# Designing a minibinder for a DUF4399 protein

The target was a DUF4399 domain-containing protein from Effusibacillus.

Target sequence: MKKKWLAVPVTLFALAGLAGCGGDKTSTPVQTPAPASTPGKQEQPAAAPETKKPSFKVEGIKDGDTLKPGDVKIKVALTDFKLVDFSTNKEPKAGEGHIHIWLDTDPKDAKIAQKVIKDADNIVLKDVKAGEHTLVVSLNGNDHKPVEGTAPVTIKFTVK

Starting binder: QFPFAFADFGSGMLFDNLEDVEYYLRHKIRYYRRLYYEYRRAGDRDYRYAYRRYRYYQYEFYKRFGRYPRLRRR

Backbone model:
């Protein structure tokens, strides 16, 4: 009850779009000049950290898709990242966490995210109505903060 | 018993604590109530969908807190 007033700041964020359609920037940026390759051994920092870089990809739906009304099934393909139950794994730990999903809600509010701790290959958005929709997906640590080096994915789609 | 999960969106949702569950459910209830009024004002028959979702989240709230949420002061 003491927190119900916090939802009021979201009234302007009921827009279906993160205007993050900045994905319209060309996917063909100018090449970085001169990846100077030293022979053999300087492809990565010599510190040889065993840490891999987590990443994810949303599959089963693409920006600009048109779908039929009803349940929308998506997959979040994970690389170098393990889904864990944050209710029993409270400590931040590199390479593990969970997924946040927002459908037509403010992705800055982690408390209203659907949180996925397993079965990332079969995520179901139930009863999606006809109209325009915005889906935001992020990778999150056990502390619910975004995983460093990753960015949220925004997908706008239409249901007819 | 204090449930930290329920099936929303066809996938299990998990929360750290009951306060976050309450916050989430109150948000969804307010969202679909607002959507209901918007559809009604527009003459859009989808107000029936908004009402179903509103009632769905009210019942999810009831199952966990033993009462329906108060929506006074809108």
């Amino acid at each position: 009850m003491k927190k119900k007033w916090l939802a009021v700041p979201v009234t302007l964020f009921a827009l279906a779009g993160l205007a993050g359609c900045g994905g319209d920037k060309t996917s063909t940026p100018v090449q970085t000049p001169a990846p100077a390759s030293t022979p053999g051994k300087q492809e990565q920092p010599a510190a040889a950290p065993e840490t891999k870089k987590p990443s994810f990809k949303v599959e089963g739906i693409k920006d600009g898709d048109t779908l039929k009304p009803g349940d929308v099934k998506i997959k979040v393909a994970l690389t170098d990242f393990k889904l864990v139950d944050f209710s029993t794994n409270k400590e931040p730990k590199a390479g593990e966490g969970h997924i946040h999903i927002w459908l037509d809600t403010d992705p800055k509010d982690a408390k209203i995210a659907q949180k996925v701790i397993k079965d990332a290959d079969n995520i179901v958005l139930k009863d999606v109505k006809a109209g325009e929709h915005t889906l935001v997906v992020s990778l999150n640590g056990n502390d619910h903060k975004p995983v460093e080096g990753t960015a949220p994915v925004t997908i706008k789609f239409t249901v007819k | 018993q204090f449930p930290f999960a329920f099936a929303d969106f066809g996938s299990g949702m998990l929360f750290d604590n009951l306060e976050d569950v309450e916050y989430y459910l109150r948000h969804k209830i307010r969202y679909y109530r607002r959507l209901y009024y918007e559809y009604r004002r527009a003459g859009d028959r989808d107000y029936r969908y908004a009402y179903r979702r509103y009632r769905y989240y009210q019942y999810e709230f009831y199952k966990r807190f033993g009462r329906y949420p108060r929506l006074r002061r809108r």

All structures and shifts in binding described here came from computation, and none was measured.

## The binder's loop and two helices

The first variant, G12N + L14E, was far superior to the starting design by the score. The model had been unable to place the starting binder reliably, but now laid its loop along a target strand. Binder N12 rested against target V116 and K118 and hydrogen-bonded to the backbone of K118. Main-chain hydrogen bonds joined binder N12 to target I117 and binder E14 to target K115, much as neighboring strands pair in a sheet. E14 also touched target F86, S87 and I117, despite lying near the like-charged D85. Neither change could be credited separately, and both went into the new parent.

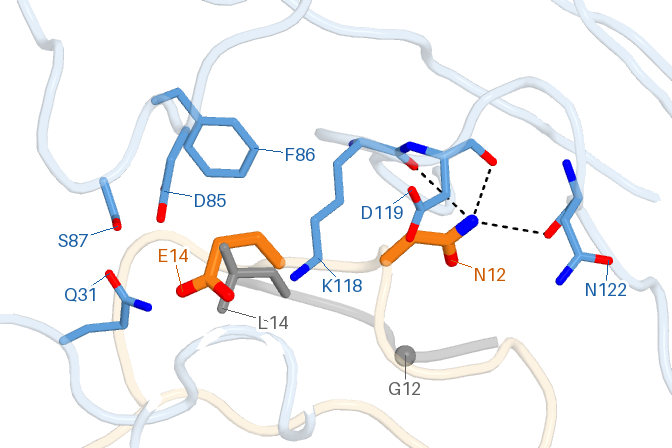
G12N + L14E near target D85, F86, K118 and N122, with the old binder overlaid on the new pose, old side chains in gray, new ones in orange and target residues in blue. These views use one predicted model apiece and draw its polar contacts as dashes; the text follows the consensus of the predictions, so the two can differ.

P3R + R53Y was predicted to destabilize the complex severely. Binder P3, in the loop, had made no consistent contact, and R53, in helix 2, had only grazed target K126 and D127. The variant had no dependable placement. Losing proline's rigidity or a positive charge near D127 might have mattered, but such sparse contacts did not settle the cause.

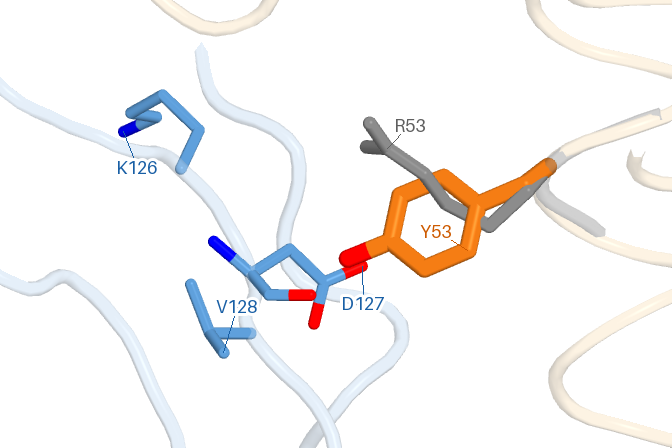
R53Y beside target K126, D127 and V128, with the variant overlaid on the parent's pose.

With Y39Q in helix 1, the binder was much less likely to bind, by the model. The tyrosine had both leaned against target K129 and hydrogen-bonded to it, whereas the glutamine variant could not be placed with confidence. Glutamine can form hydrogen bonds too, so the missing ingredient may have been a nonpolar surface for the lysine's carbon chain.

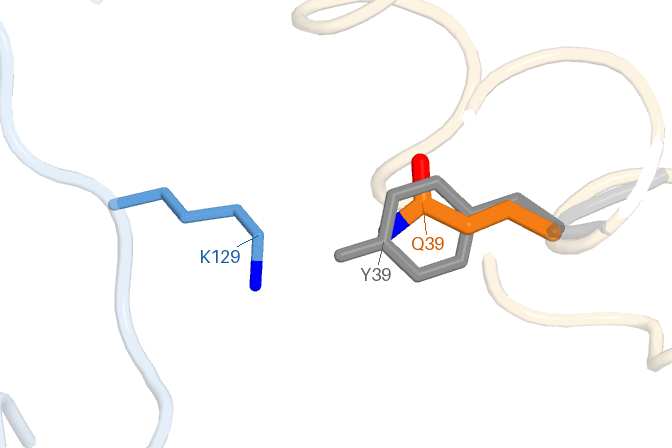
Y39Q beside target K129, with the variant overlaid on the parent's pose.

K28F + E60Q was predicted to stabilize the complex greatly. In helix 1, binder K28 had just brushed target T105, while F28 settled against both T105 and I112, nonpolar surface that plausibly suits a ring better than a charge. Position 60, in helix 2, made no lasting contact before or after. The pose shifted, and binder R52 gained a salt bridge to target D127. F28 offered the more visible explanation, but it was never tested alone. Both changes were carried forward.

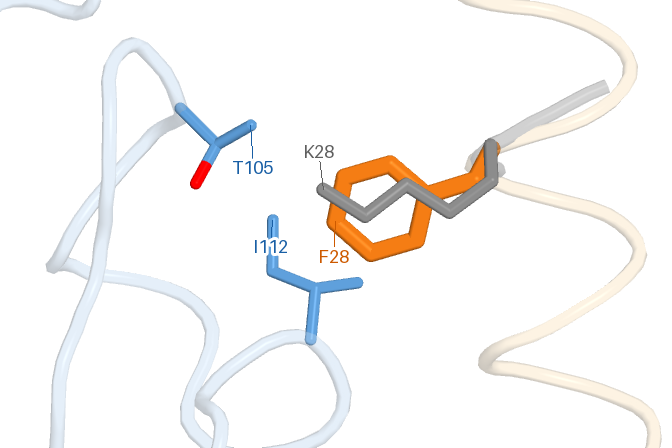
K28F with target T105 and I112.

## Position 12 and the target strand

By the score, N12E + H27S was far inferior to the parent. Binder N12 had been lying against target V116 and K118 and hydrogen-bonding to the backbones of I117 and N122, while H27, in helix 1, touched target I112. The variant bound elsewhere in the model, with E12 skimming target P107 and K108 and S27 hydrogen-bonding to the backbone of target G149. Either change could have unseated it.

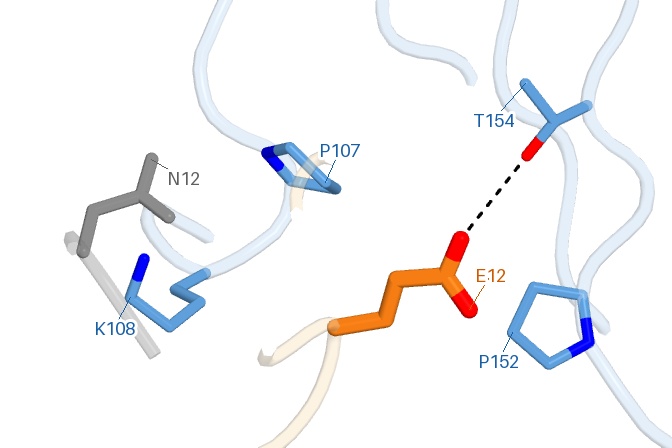
N12E near target P107 and K108, with the old binder overlaid on the new pose.

N12I + F15Y also left the binder far less likely to bind, by the model. Isoleucine has no side-chain hydrogen-bonding groups, and I12 only grazed target K115. Binder F15 had lightly touched target F86 and S87; Y15 added K111, A113 and K115, all just as faintly. As the pose moved, binder E14 lost its main-chain bond to target K115, and binder R53 lost a salt bridge to target D127.

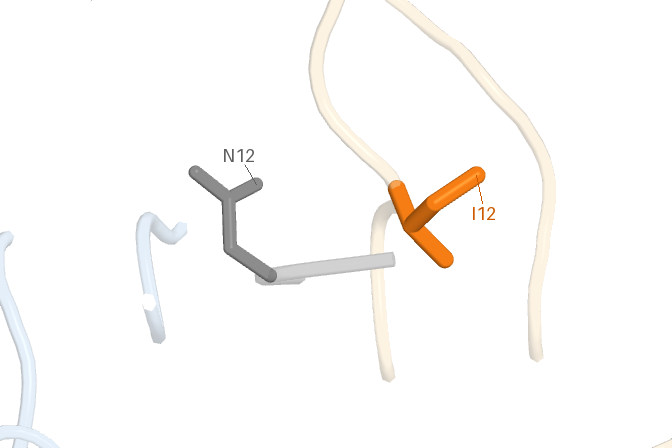
N12I, with the old binder overlaid on the new pose and no target residue near enough to draw.

On its own, N12D was predicted to destabilize the complex. Binder D12 kept no stable contact, and in the shifted pose binder E14 and Y49 lost their hydrogen bonds to the backbones of target K115 and D127, respectively. Aspartate is nearly the same shape as asparagine, but it is charged and its side chain cannot donate a hydrogen bond. That suggested the site favored a neutral amide able to reach target backbone carbonyls.

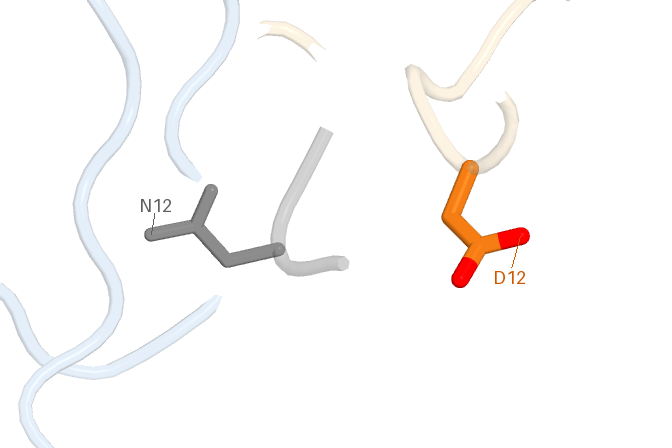
N12D, with the old binder overlaid on the new pose and no target residue within drawing range.

## Contacts around target I112, K115 and K129

Y24F, in helix 1, was about level with the parent by the score and was not kept. The pose moved, but the binder's ring lay against target I112 with or without its hydroxyl, which appeared to be dispensable.

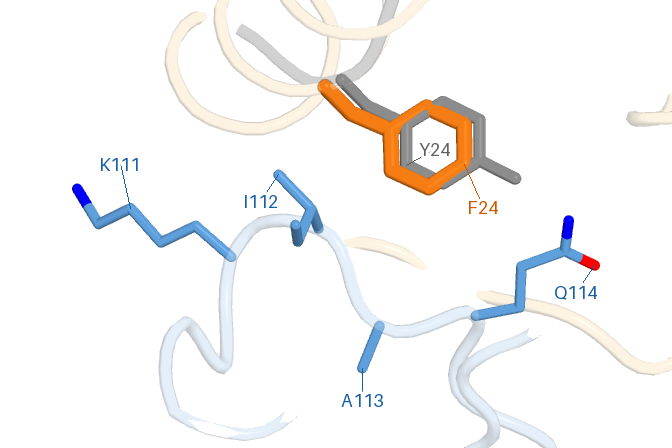
Y24F among target K111, I112, A113 and Q114.

A large destabilization was predicted for M13F + Y49G. In the binder's loop, M13 had touched target Q114, and F13 reached K115 as well. In helix 2, Y49 had covered target D127 and K129 and hydrogen-bonded to the D127 backbone, whereas G49 scarcely reached K129. The shifted pose gave binder R53 a bond to that backbone, but broke the salt bridge from binder D46 to target K129 and brought binder R52 near the same lysine. Trading a broad ring for helix-weakening glycine was a plausible cause, though M13F could have contributed.

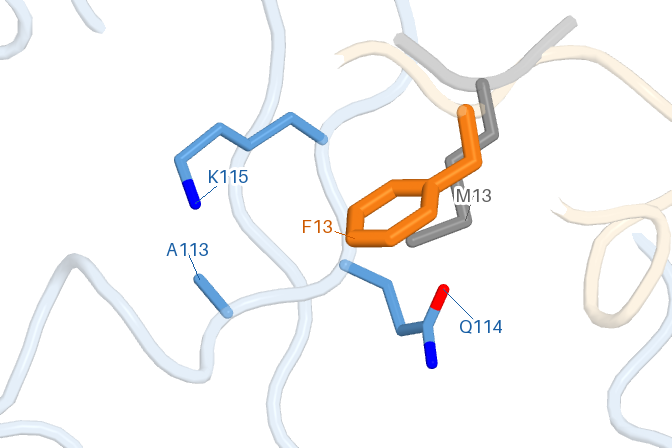
M13F beside target A113, Q114 and K115.

Shortening a loop side chain with E14D made binding much less likely, by the model. Binder E14 had touched target F86, S87 and I117 while pairing with the K115 backbone, and the variant had no reliable pose. The charge was unchanged, so its position may have been the problem: aspartate holds it closer to the main chain, perhaps with less freedom to avoid target D85.

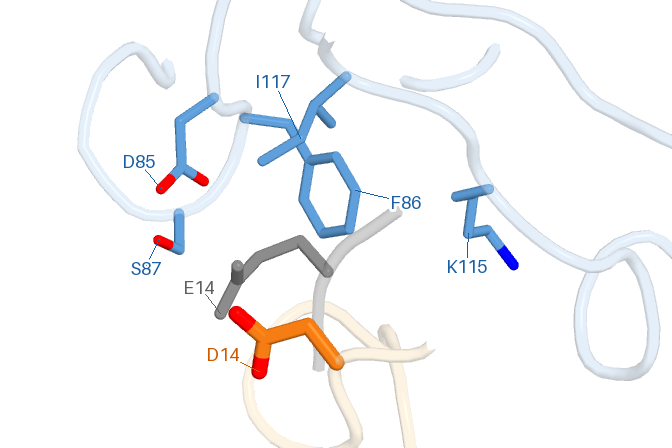
E14D with target D85, F86, S87, K115 and I117.

Y39M left the predicted stability roughly unchanged, and the parent stayed. Methionine lay against target K129 as tyrosine had, although the pose shifted and the salt bridges from binder D46 to target K129 and from binder R53 to target D127 disappeared. Together with Y39Q, this suggested that nonpolar character mattered more here than an aromatic ring.

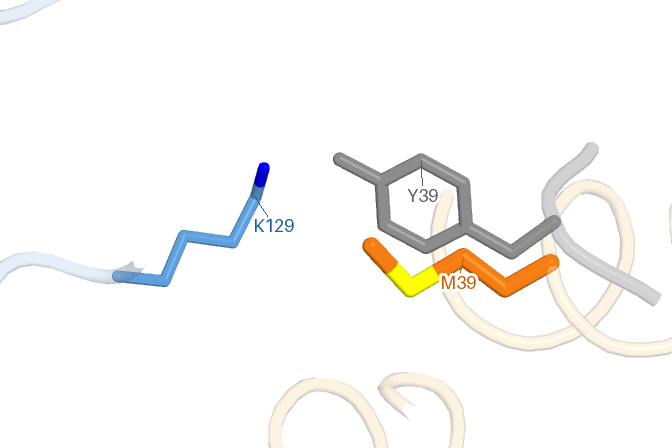
Y39M next to target K129.

The pair E14H + Y24D was far inferior by the score. The model could no longer position the binder convincingly. Histidine put a ring where binder E14 had fitted between target F86 and I117, and aspartate put a charge where binder Y24 had met target I112. The latter looked chemically unfavorable, but the two effects could not be separated.

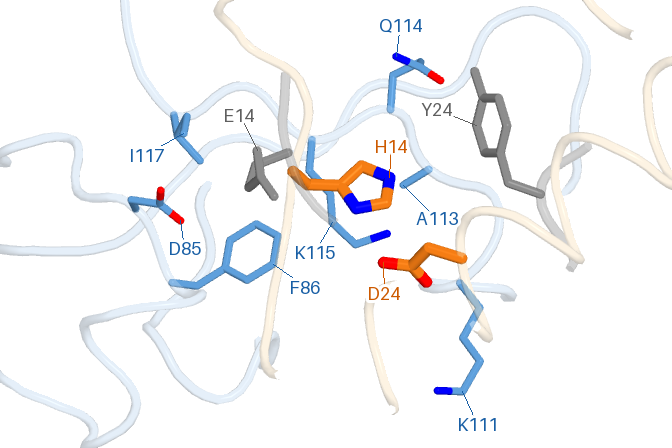
E14H + Y24D with target D85, F86, K111, A113, K115 and I117.

N12D + R52N was predicted to destabilize the complex sharply. It removed both the binder's amide beside target V116 and K118 and the arginine that bridged to target D127, and no trustworthy pose remained. N12D had already been unfavorable alone. The larger drop here hinted at an added cost from R52N, without showing how that change would fare by itself.

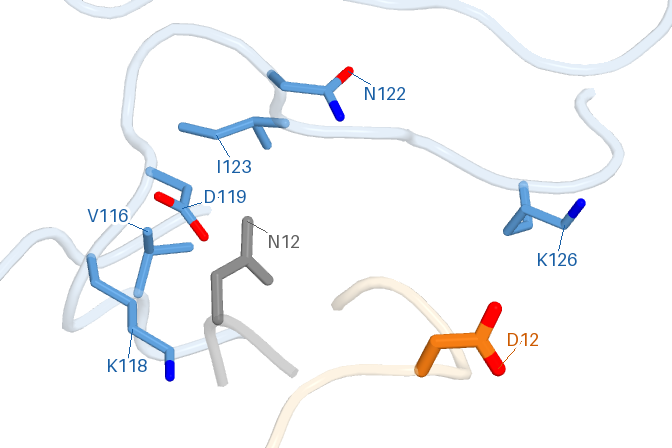
N12D near target V116, K118, D119 and N122, with the variant overlaid on the parent's pose.

Two changes in helix 1, H27M + L35W, yielded a variant far less likely to bind, by the model. Binder H27 had rested on target I112, while L35 had no regular target partner. The variant's placement was uncertain, and the contacts did not explain why, since methionine would ordinarily be a reasonable neighbor for isoleucine.

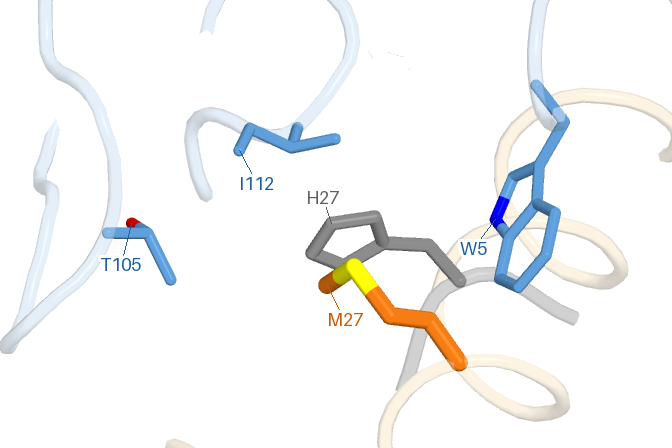
H27M with target W5, T105 and I112.

## The loop from position 10 to 16

G10P was superior by the score and became the parent. Binder G10 had made no persistent contact, and P10 only brushed target Q114 and V124. So little contact seemed unlikely to explain the whole gain. Proline restricts the backbone far more than glycine, and may have helped hold the loop in the shape needed to meet the target strand.

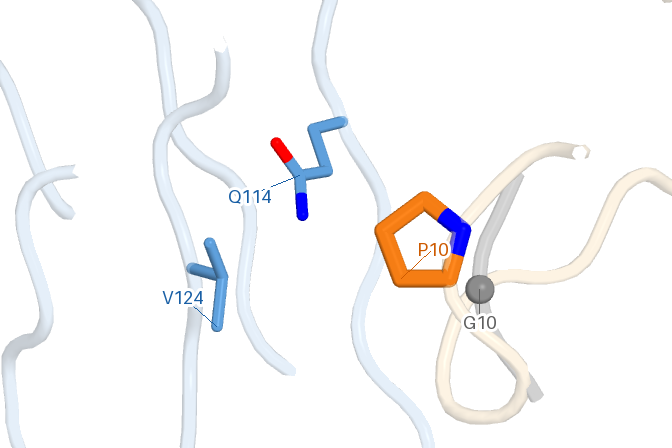
G10P near target Q114 and V124.

E14S was about as likely to bind as the parent, by the model, and was not adopted. Binder S14 kept the contacts with target F86 and I117 and the main-chain bond to K115, and replaced the like-charge encounter with target D85 with a hydrogen bond. Position 14 therefore seemed to need neither a negative charge nor a long side chain. Aspartate's poor showing may have come from combining charge with short reach.

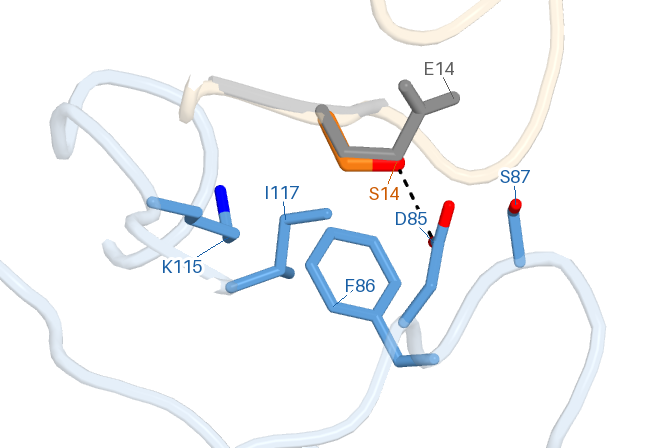
E14S with target D85, F86, S87, K115 and I117.

For D16W, the prediction was a much less stable complex. Binder D16 had touched target F86, formed a salt bridge with K90 and hydrogen-bonded to H144. Tryptophan lay against target F86 and K115 but made neither polar link. The pose also shifted, pulling binder N12 off target V116 and breaking its bonds to the I117 and K118 backbones, though it now leaned on I117. A small acid apparently suited this site much better than a bulky ring.

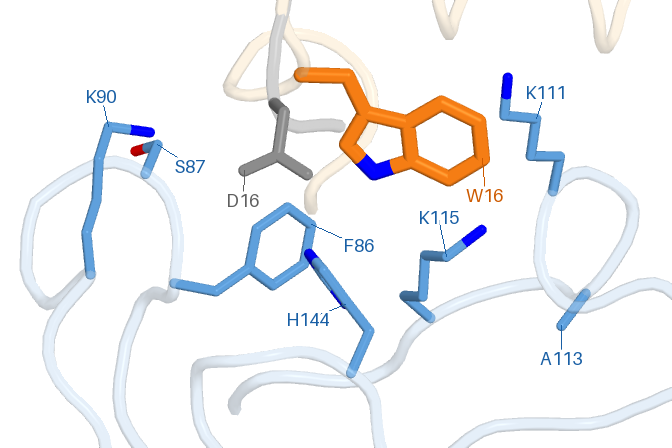
D16W among target F86, K90, K115 and H144.

## The binder's links to target aspartates

N12M + Y23K came out far inferior by the score. Binder N12 had been hydrogen-bonding to the backbones of target K118, D119 and N122, a role methionine's side chain could not fill. In helix 1, Y23 had hydrogen-bonded to target D109 and lain across D109, K111 and I112. Lysine might have paired with D109, but it lacked the ring's breadth and could have been repelled by K111. With no credible pose for the variant, the share of each change stayed unknown.

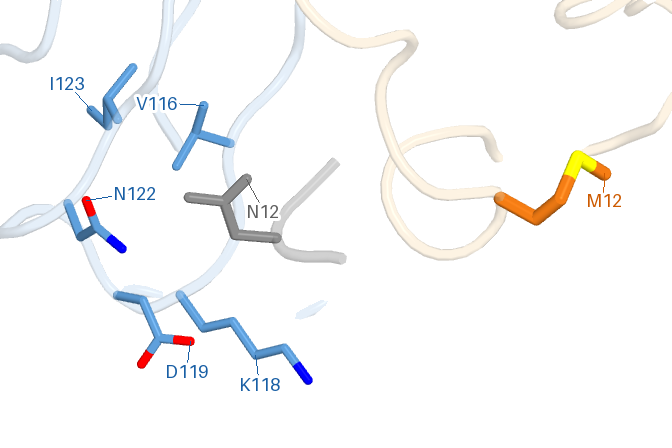
N12M near target V116, K118, D119 and N122, with the variant overlaid on the parent's pose.

R52F, in helix 2, was predicted neither to stabilize nor to destabilize the complex appreciably, and the parent was retained. Binder F52 found no regular partner, and as the pose shifted, the salt bridges from both binder R52 and R53 to target D127 were lost. Binder Y39 gained contact with target K129, and R53 bonded to the backbone of target K126. These may have compensated, or the bridges may have contributed little.

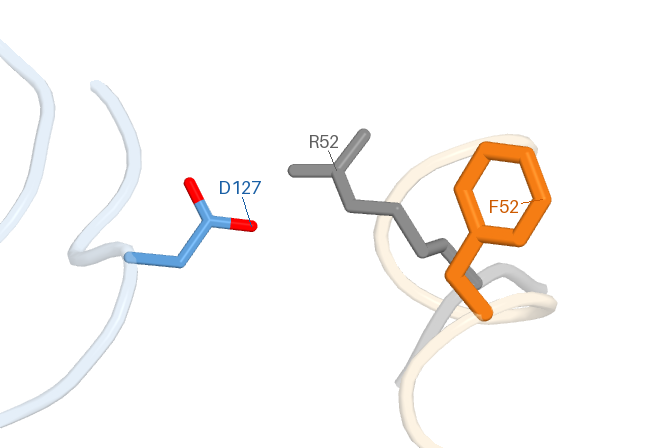
R52F beside target D127.

## What the target wants from a binder

The best design carried G10P + G12N + L14E + K28F + E60Q. It was far superior to the start by the score, and its interface was predicted with confidence.

Final binder: QFPFAFADFPSNMEFDNLEDVEYYLRHFIRYYRRLYYEYRRAGDRDYRYAYRRYRYYQYQFYKRFGRYPRLRRR

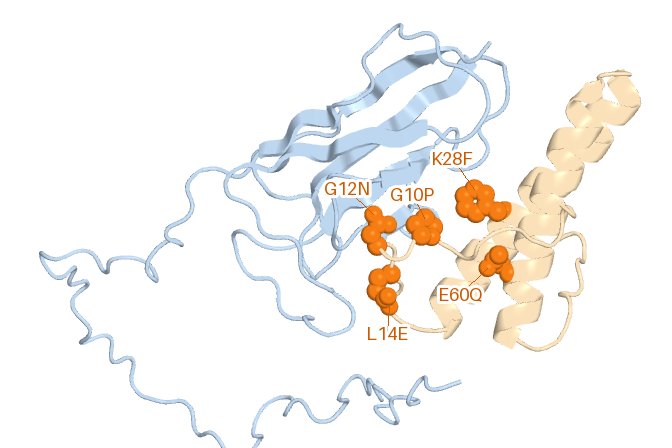
The whole final complex, with the target in pale blue, the binder in pale orange and side chains that differ from the start as orange spheres.

The predictions favored a binder loop that paired its backbone with target K115 and I117. Within that loop, they favored proline at 10, asparagine at 12 to bond with the target backbone around K118, glutamate or serine at 14, and aspartate at 16 facing target K90 and H144.

On helix 1, the favored arrangement gathered binder Y23, Y24, H27 and F28 around target I112, with phenylalanine equally acceptable at 24. Position 39 accepted tyrosine or methionine near target K129. On helix 2, binder D46, Y49, R52 and R53 met target D127 and K129, although the salt bridges appeared replaceable and Y49 was never changed alone.

The clearest things to avoid, by the model, were aspartate at binder positions 12 or 14, tryptophan at 16 and glutamine at 39. Paired changes also counseled caution about nonpolar residues at 12, charges at 23 or 24, and glycine at 49.